The target was a ParE-like toxin domain-containing protein from the Parcubacteria group, or possibly one domain of it.

Target sequence: MISSTTEKFELLFSKLPPHVQKSARRNLFMWMNNPSHPSLLFKKPFAGKPFWSIRITKGYRAIGYLKSDQMFWFWIGNHDDYERFLAKL

The starting design was a 94-residue minibinder: NNMSKREKIDLLMRLNLSRSASEEVRELYRRQLESVSRRELQRRIDALYDARRVIRAVMEEAEGGGSGRRASEYEISSEFAAEIQLEALREARQ

In silico complex, binder last:
Amino acid sequence: MISSTTEKFELLFSKLPPHVQKSARRNLFMWMNNPSHPSLLFKKPFAGKPFWSIRITKGYRAIGYLKSDQMFWFWIGNHDDYERFLAKL
Amino acid sequence: NNMSKREKIDLLMRLNLSRSASEEVRELYRRQLESVSRRELQRRIDALYDARRVIRAVMEEAEGGGSGRRASEYEISSEFAAEIQLEALREARQ
């Protein structure tokens, strides 16, 4: 599976605690090699929209746009911010 | 469209990598692109343009309609993912 990131994703990533950054790199790598790995919790938060999420740690999530077997990661943040972001979609 | 496979690869390299991308990143990315068909390269180009449009629209809606968002925030790059792959390769060789 192919991954790309937006500048916004990279900005959000840069603000995360170092241990979360390490987990994000690990889980993005895992997703690229095995998106079905159960620890990722790879899922669509909304039916009918091409947005997918993965778990980074217990308290963090990443969101991407999936098109033609390519993932475009555009958001990462803590669980509370994730819920607020989803409520706005 | 009338672009050759080489022209499609060159386009993706330009769109997805910054001018400062390392030679290792460039080599990894080019090698990955050379392994796929001209048709698949076109699908990737189309997906990239579509993703820029869709993500911009979604993020502008979710963050409110306020001005001041830089268009560059939605620029897409493969460098971050390529660096992750390179780091994993270096660790495996250790």

The site had two faces. Helix 3 of the binder lay across target strand residues F51, Y65, K67, F72 and F74, reaching helical F85. Helix 4 sat against target F9, F13, L28, F29 and M32. Between them, a binder loop made backbone hydrogen bonds with target T5, E7 and K8. All structures and binding effects here were computational predictions, and none was measured in a laboratory.

## Mutant 1: V58A

Introducing V58A gave no shift in predicted binding. Alanine still reached target F51 from helix 3, so valine's extra methyl groups appeared to add little. The starting design remained the current lead.

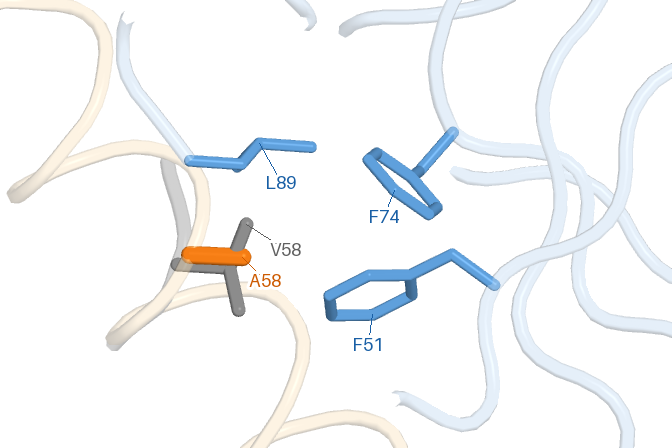
V58A beside target F51, F74 and L89, with the old side chain gray, the new one orange and target residues blue. Here and below, any dashes link polar atoms that lie close in one sampled model; the text counts only contacts that most of the models share.

## Mutant 2: A47L, A62T, F80L

After A47L, A62T and F80L, the predicted affinity was lower. On helix 4, F80 had rested against target T5, F9, E10, F13 and L28, whereas leucine only grazed that patch. On helix 3, L47 traded target F72 for Q70, and T62 added target K88 and L89. Losing the broad aromatic ring was a plausible cause, but it was not isolated. The edits were dropped.

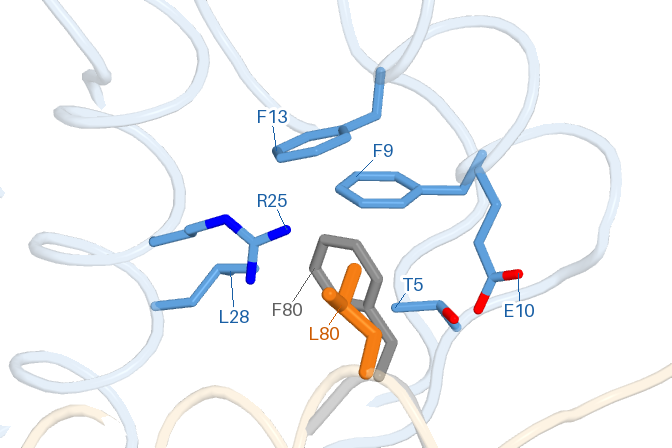
F80L with target T5, F9, E10, F13, R25 and L28.

## Mutant 3: A81I

A81I likely made the design a tighter binder than the current lead. On helix 4, alanine had touched target S3 and M32, while isoleucine met S4, T5 and M32. The branched hydrophobic side chain probably filled the space between the target's first strand and M32 better, even though binder I84 lost touch with M32. This mutant became the current lead.

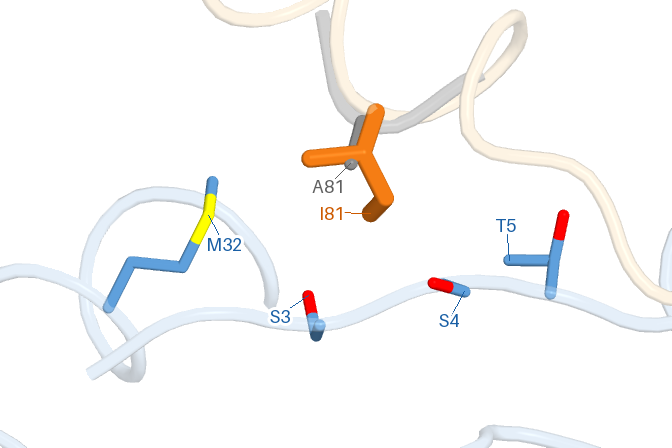
A81I with target S3, S4, T5 and M32.

## Mutant 4: M59W, E63R, E73V

Introducing M59W, E63R and E73V left computed binding about level. W59 kept methionine's contacts with target K8, F74 and F85 and added W75. R63 gave up the salt bridge to target K8, and V73 lost the loop's backbone hydrogen bonds to target E7 and K8. Gains and losses may have cancelled, or each may have been small. None was kept.

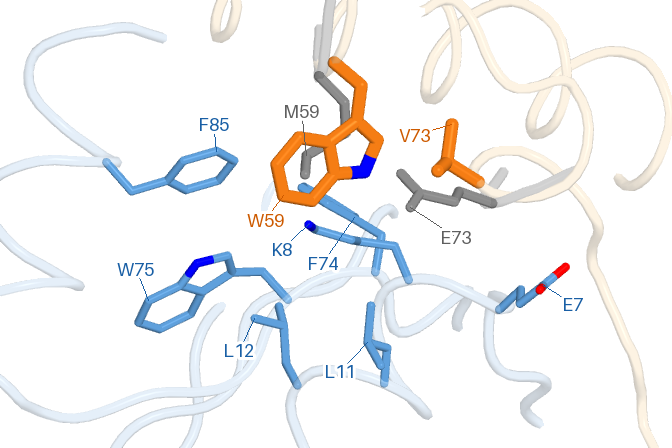
M59W and E73V with target E7, K8, F74, W75 and F85.

## Mutant 5: R44W, S77H, I81S

After R44W, S77H and I81S, the modelled affinity was lower. W44 touched target I2 and Q70, as arginine had. H77 kept the backbone bond to target T5 and added contact with E7. S81 hydrogen-bonded to target S3 but no longer met S4 or T5. Given mutant 3, the loss of isoleucine's bulk was the likeliest cause. The current lead stood.

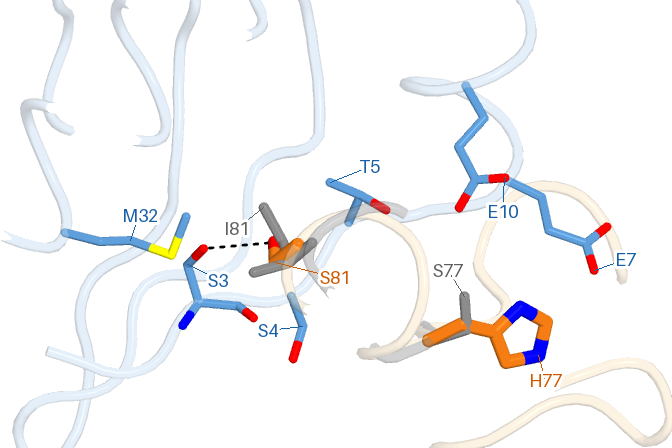
I81S and S77H with target S3, S4, T5, E7 and M32.

## Mutant 6: E73R

E73R likely made the binder neither tighter nor looser. This loop residue kept its backbone bond to target K8, but lost the one to E7 and its close fit against K8. Charge here seemed to matter little in this background, and glutamate stayed.

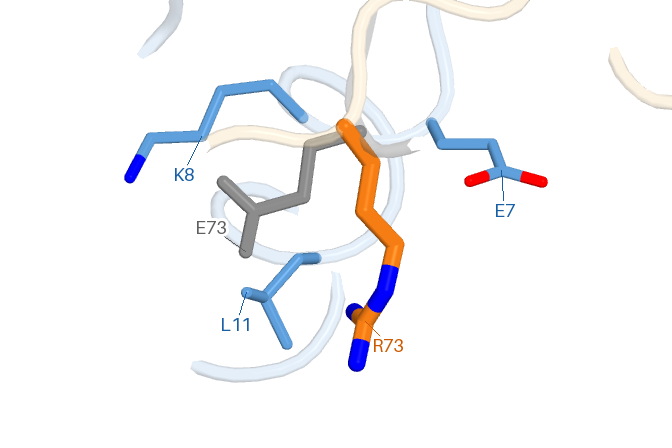
E73R with target E7, K8 and L11.

## Mutant 7: R69L, E75R, S77R

Introducing R69L, E75R and S77R improved predicted binding. R75 and R77 kept the loop's backbone bonds to target E7 and T5, respectively, and both formed salt bridges with E7. Position 69 made no lasting contact before or after. Nearby, binder S72 gained a backbone bond to target K8, and binder E73 took over the K8 salt bridge from E63.

Replacing an acid and a serine with positive charges beside a target glutamate probably explained the gain, though no edit was isolated. All three were carried forward with I81 as the current lead.

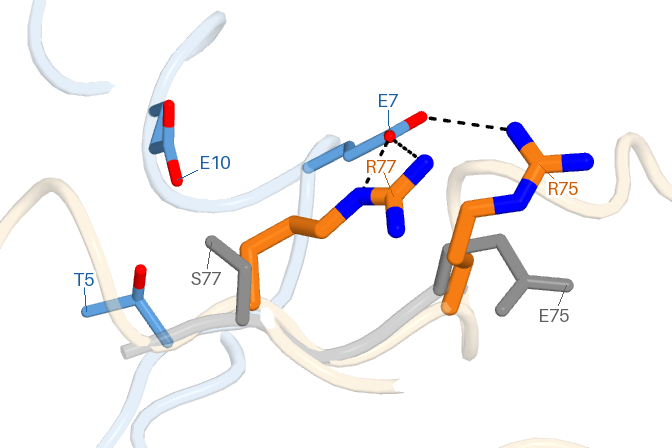
S77R and E75R with target T5, E7 and E10.

## Mutant 8: E73D, R77S, I81M

After E73D, R77S and I81M, the predicted affinity was lower. The shorter D73 lost the salt bridge to target K8, and S77 lost the one to target E7. M81 kept isoleucine's contacts and extended to target S3 and W73. Any of these could have contributed, and all were discarded.

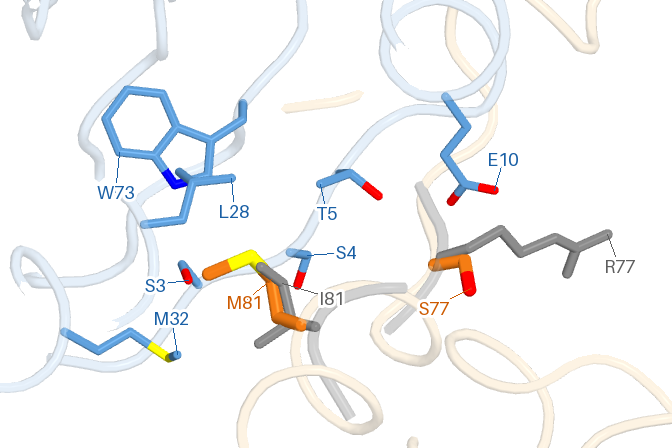
I81M and R77S with target S3, S4, T5, E10, L28, M32 and W73.

## Mutant 9: A62D, E73L, R77S

A62D, E73L and R77S likely made the binder looser than the current lead. D62 formed a salt bridge with target K88 in place of a backbone hydrogen bond. L73 made backbone bonds to target E7 and K8 but could not pair with the lysine's charge. S77 again gave up the bridge to target E7, a loss shared with mutant 8 that suggested R77 mattered. The current lead was unchanged.

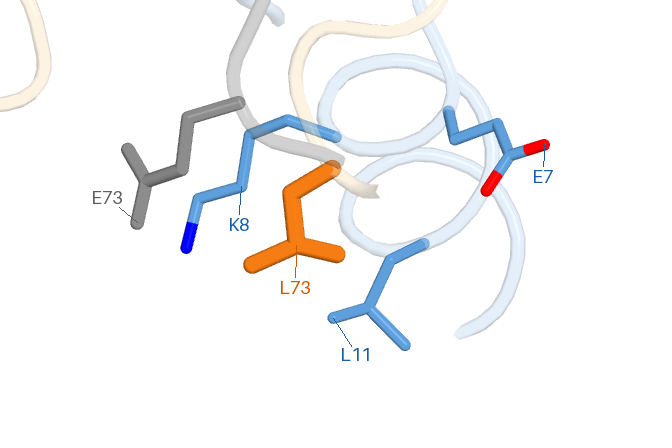
E73L with target E7, K8 and L11.

## Mutant 10: A62Q

Introducing A62Q produced no real shift in modelled binding. Near the end of helix 3, glutamine touched target F85 and K88 as alanine had, but hydrogen-bonded to the backbone of F85 instead of to K88. The exchange appeared even, and alanine stayed.

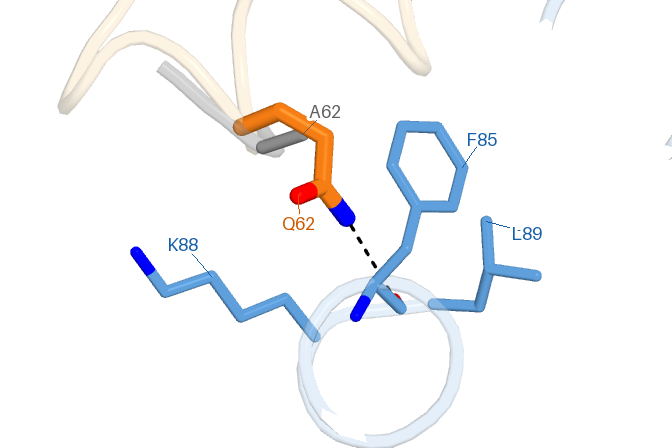
A62Q with target F85, K88 and L89.

## Mutant 11: A62H

After A62H, the computed affinity was about the same. Histidine also bonded to the backbone of target F85 and additionally reached L89. Position 62 seemed to have room for larger polar side chains without rewarding them. The edit was not kept.

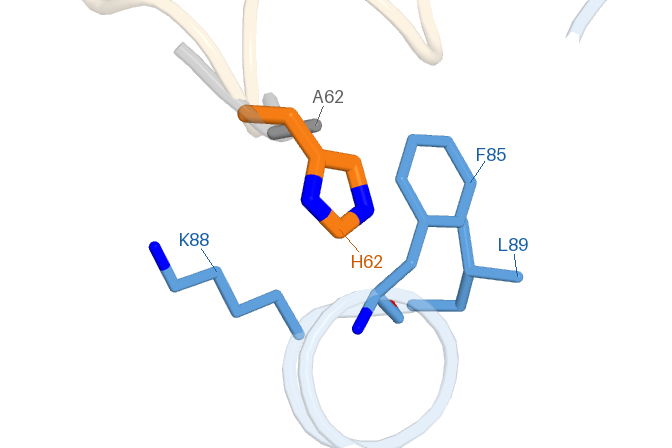
A62H with target F85, K88 and L89.

## Mutant 12: V54M

V54M likely left the binder neither tighter nor looser. Methionine lay against target F51 and Y65, just as valine had. Either hydrophobic side chain apparently covered these rings adequately, and valine was retained.

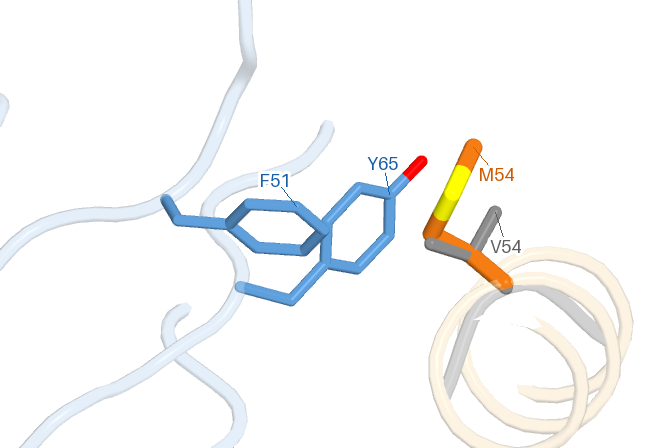
V54M with target F51 and Y65.

## Mutant 13: E63D

Introducing E63D did not shift predicted binding. In the current lead, E63 only brushed target K8, and the shorter aspartate fell out of contact. There was probably little to lose, and E63 stayed.

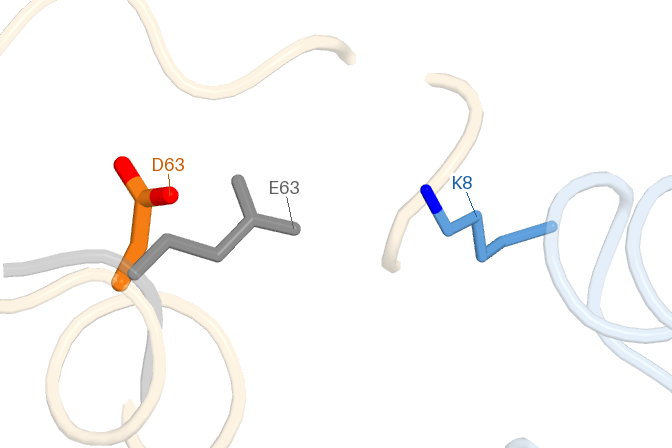
E63D with target K8.

## Mutant 14: D50Q

After D50Q, the predicted affinity was about the same. On helix 3, aspartate had hydrogen-bonded to target Y65 and formed a salt bridge with K67, while glutamine merely touched Y65. Those polar bonds may have barely repaid the cost of shedding water. The current lead kept D50.

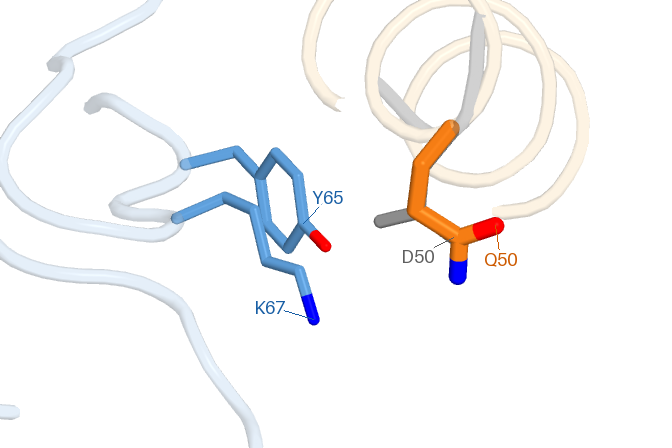
D50Q with target Y65 and K67.

## Mutant 15: D50Y, E61W, R77H

D50Y, E61W and R77H likely made the binder looser. Y50 touched target Y65 and K67 without aspartate's polar bonds, and W61 hydrogen-bonded to the backbone of target K88. Mostly neutral histidine at 77 replaced the salt bridge to target E7 with a hydrogen bond, and binder E73 lost its bridge to target K8. Since mutant 14 had tolerated losing D50, R77H was a stronger suspect, though the new bulky rings could also have hurt. The edits were dropped.

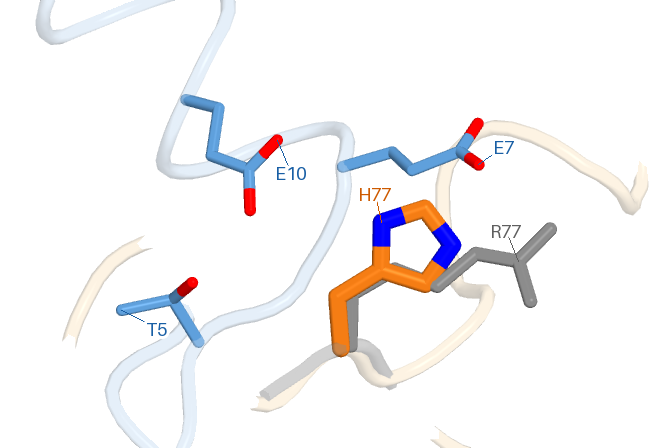
R77H with target T5, E7 and E10.

## Mutant 16: A51V

Introducing A51V brought a decline in predicted binding. Alanine had sat against target Y65 and F72, and valine added K67. However, binder A47 lost target K67 and F72, and binder R44 lost target I2. The branched side chain probably propped this part of helix 3 away from the sheet. Alanine was retained.

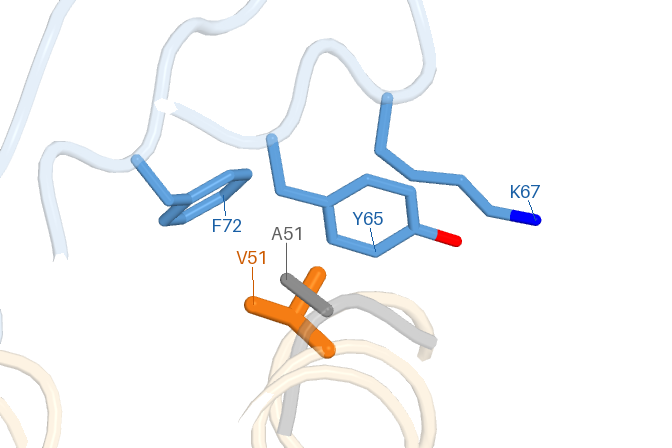
A51V with target Y65, K67 and F72.

## Mutant 17: I81M

After I81M alone, the modelled affinity was lower. As in mutant 8, methionine added target S3 and W73 to isoleucine's contacts. The loop also shifted, with binder S72 and E73 losing their backbone bond and salt bridge to target K8, although other K8 contacts formed. Longer reach did not help, perhaps because a compact, less flexible side chain fitted better. I81 stayed.

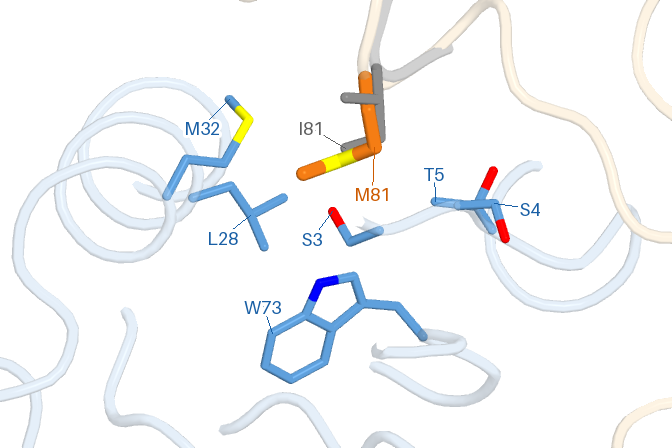
I81M with target S3, S4, T5, L28, M32 and W73.

## Mutant 18: I84T

I84T likely made the binder neither tighter nor looser. On helix 4, threonine gave up target L28 and F29 but hydrogen-bonded to R25, which also gained a salt bridge from binder E83. Polar gains may have offset the hydrophobic loss. The edit was not adopted.

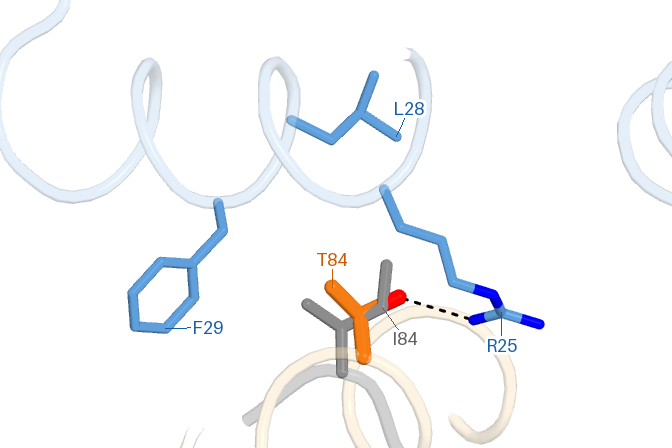
I84T with target R25, L28 and F29.

## Mutant 19: L48V, V54Y, I76T

Introducing L48V, V54Y and I76T left computed binding about where it was. Position 48 remained at the fringe of target F72, and T76 touched that ring as isoleucine had. Y54 added target P50 to F51 and Y65, again suggesting that position 54 tolerated larger side chains. The current lead stood.

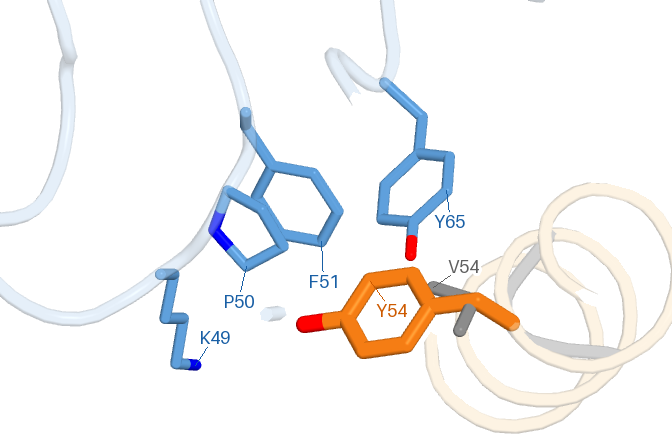
V54Y with target K49, P50, F51 and Y65.

## The final design

The best design was mutant 7, carrying R69L, E75R, S77R and A81I. It was predicted to bind far better than the start, and its interface was modelled with confidence.

Final sequence: NNMSKREKIDLLMRLNLSRSASEEVRELYRRQLESVSRRELQRRIDALYDARRVIRAVMEEAEGGGSGLRASEYRIRSEFIAEIQLEALREARQ

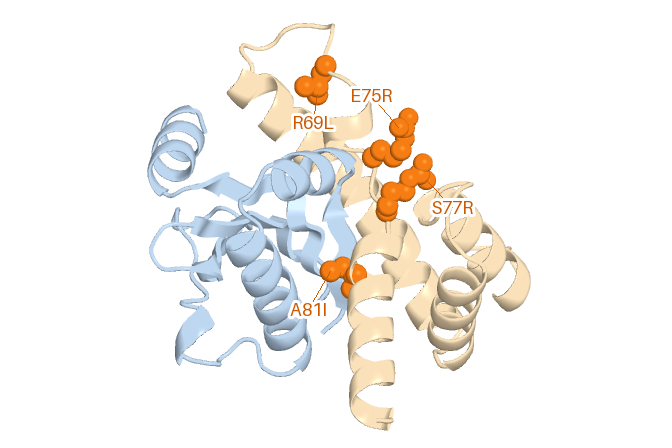
The final complex, with the target pale blue, the binder pale orange and side chains that differ from the start as orange spheres.

## What the target wanted

The predictions favored a binder loop that paired its backbone with target T5 and K8 and presented arginines at 75 and 77 to target E7. Every mutant that removed R77 fared worse, though each carried other edits.

On helix 4, they favored isoleucine at 81, against target S4, T5, L28 and M32. Alanine and methionine were both predicted to be weaker there, as was a mutant containing serine. An aromatic ring at 80, against target F9 and F13, also looked worth keeping, on less direct evidence.

On helix 3, they favored a small alanine at 51, facing target Y65 and F72. Binder I55 and M59 covered target F74 with hydrophobic side chains, though neither was tested alone. Binder positions 50, 54, 58, 62, 63 and 84 each accepted substitutions without predicted gain.

The changes to avoid were added bulk at 51, a smaller or longer side chain at 81 and, more tentatively, a smaller one at 80 or the loss of positive charge beside target E7.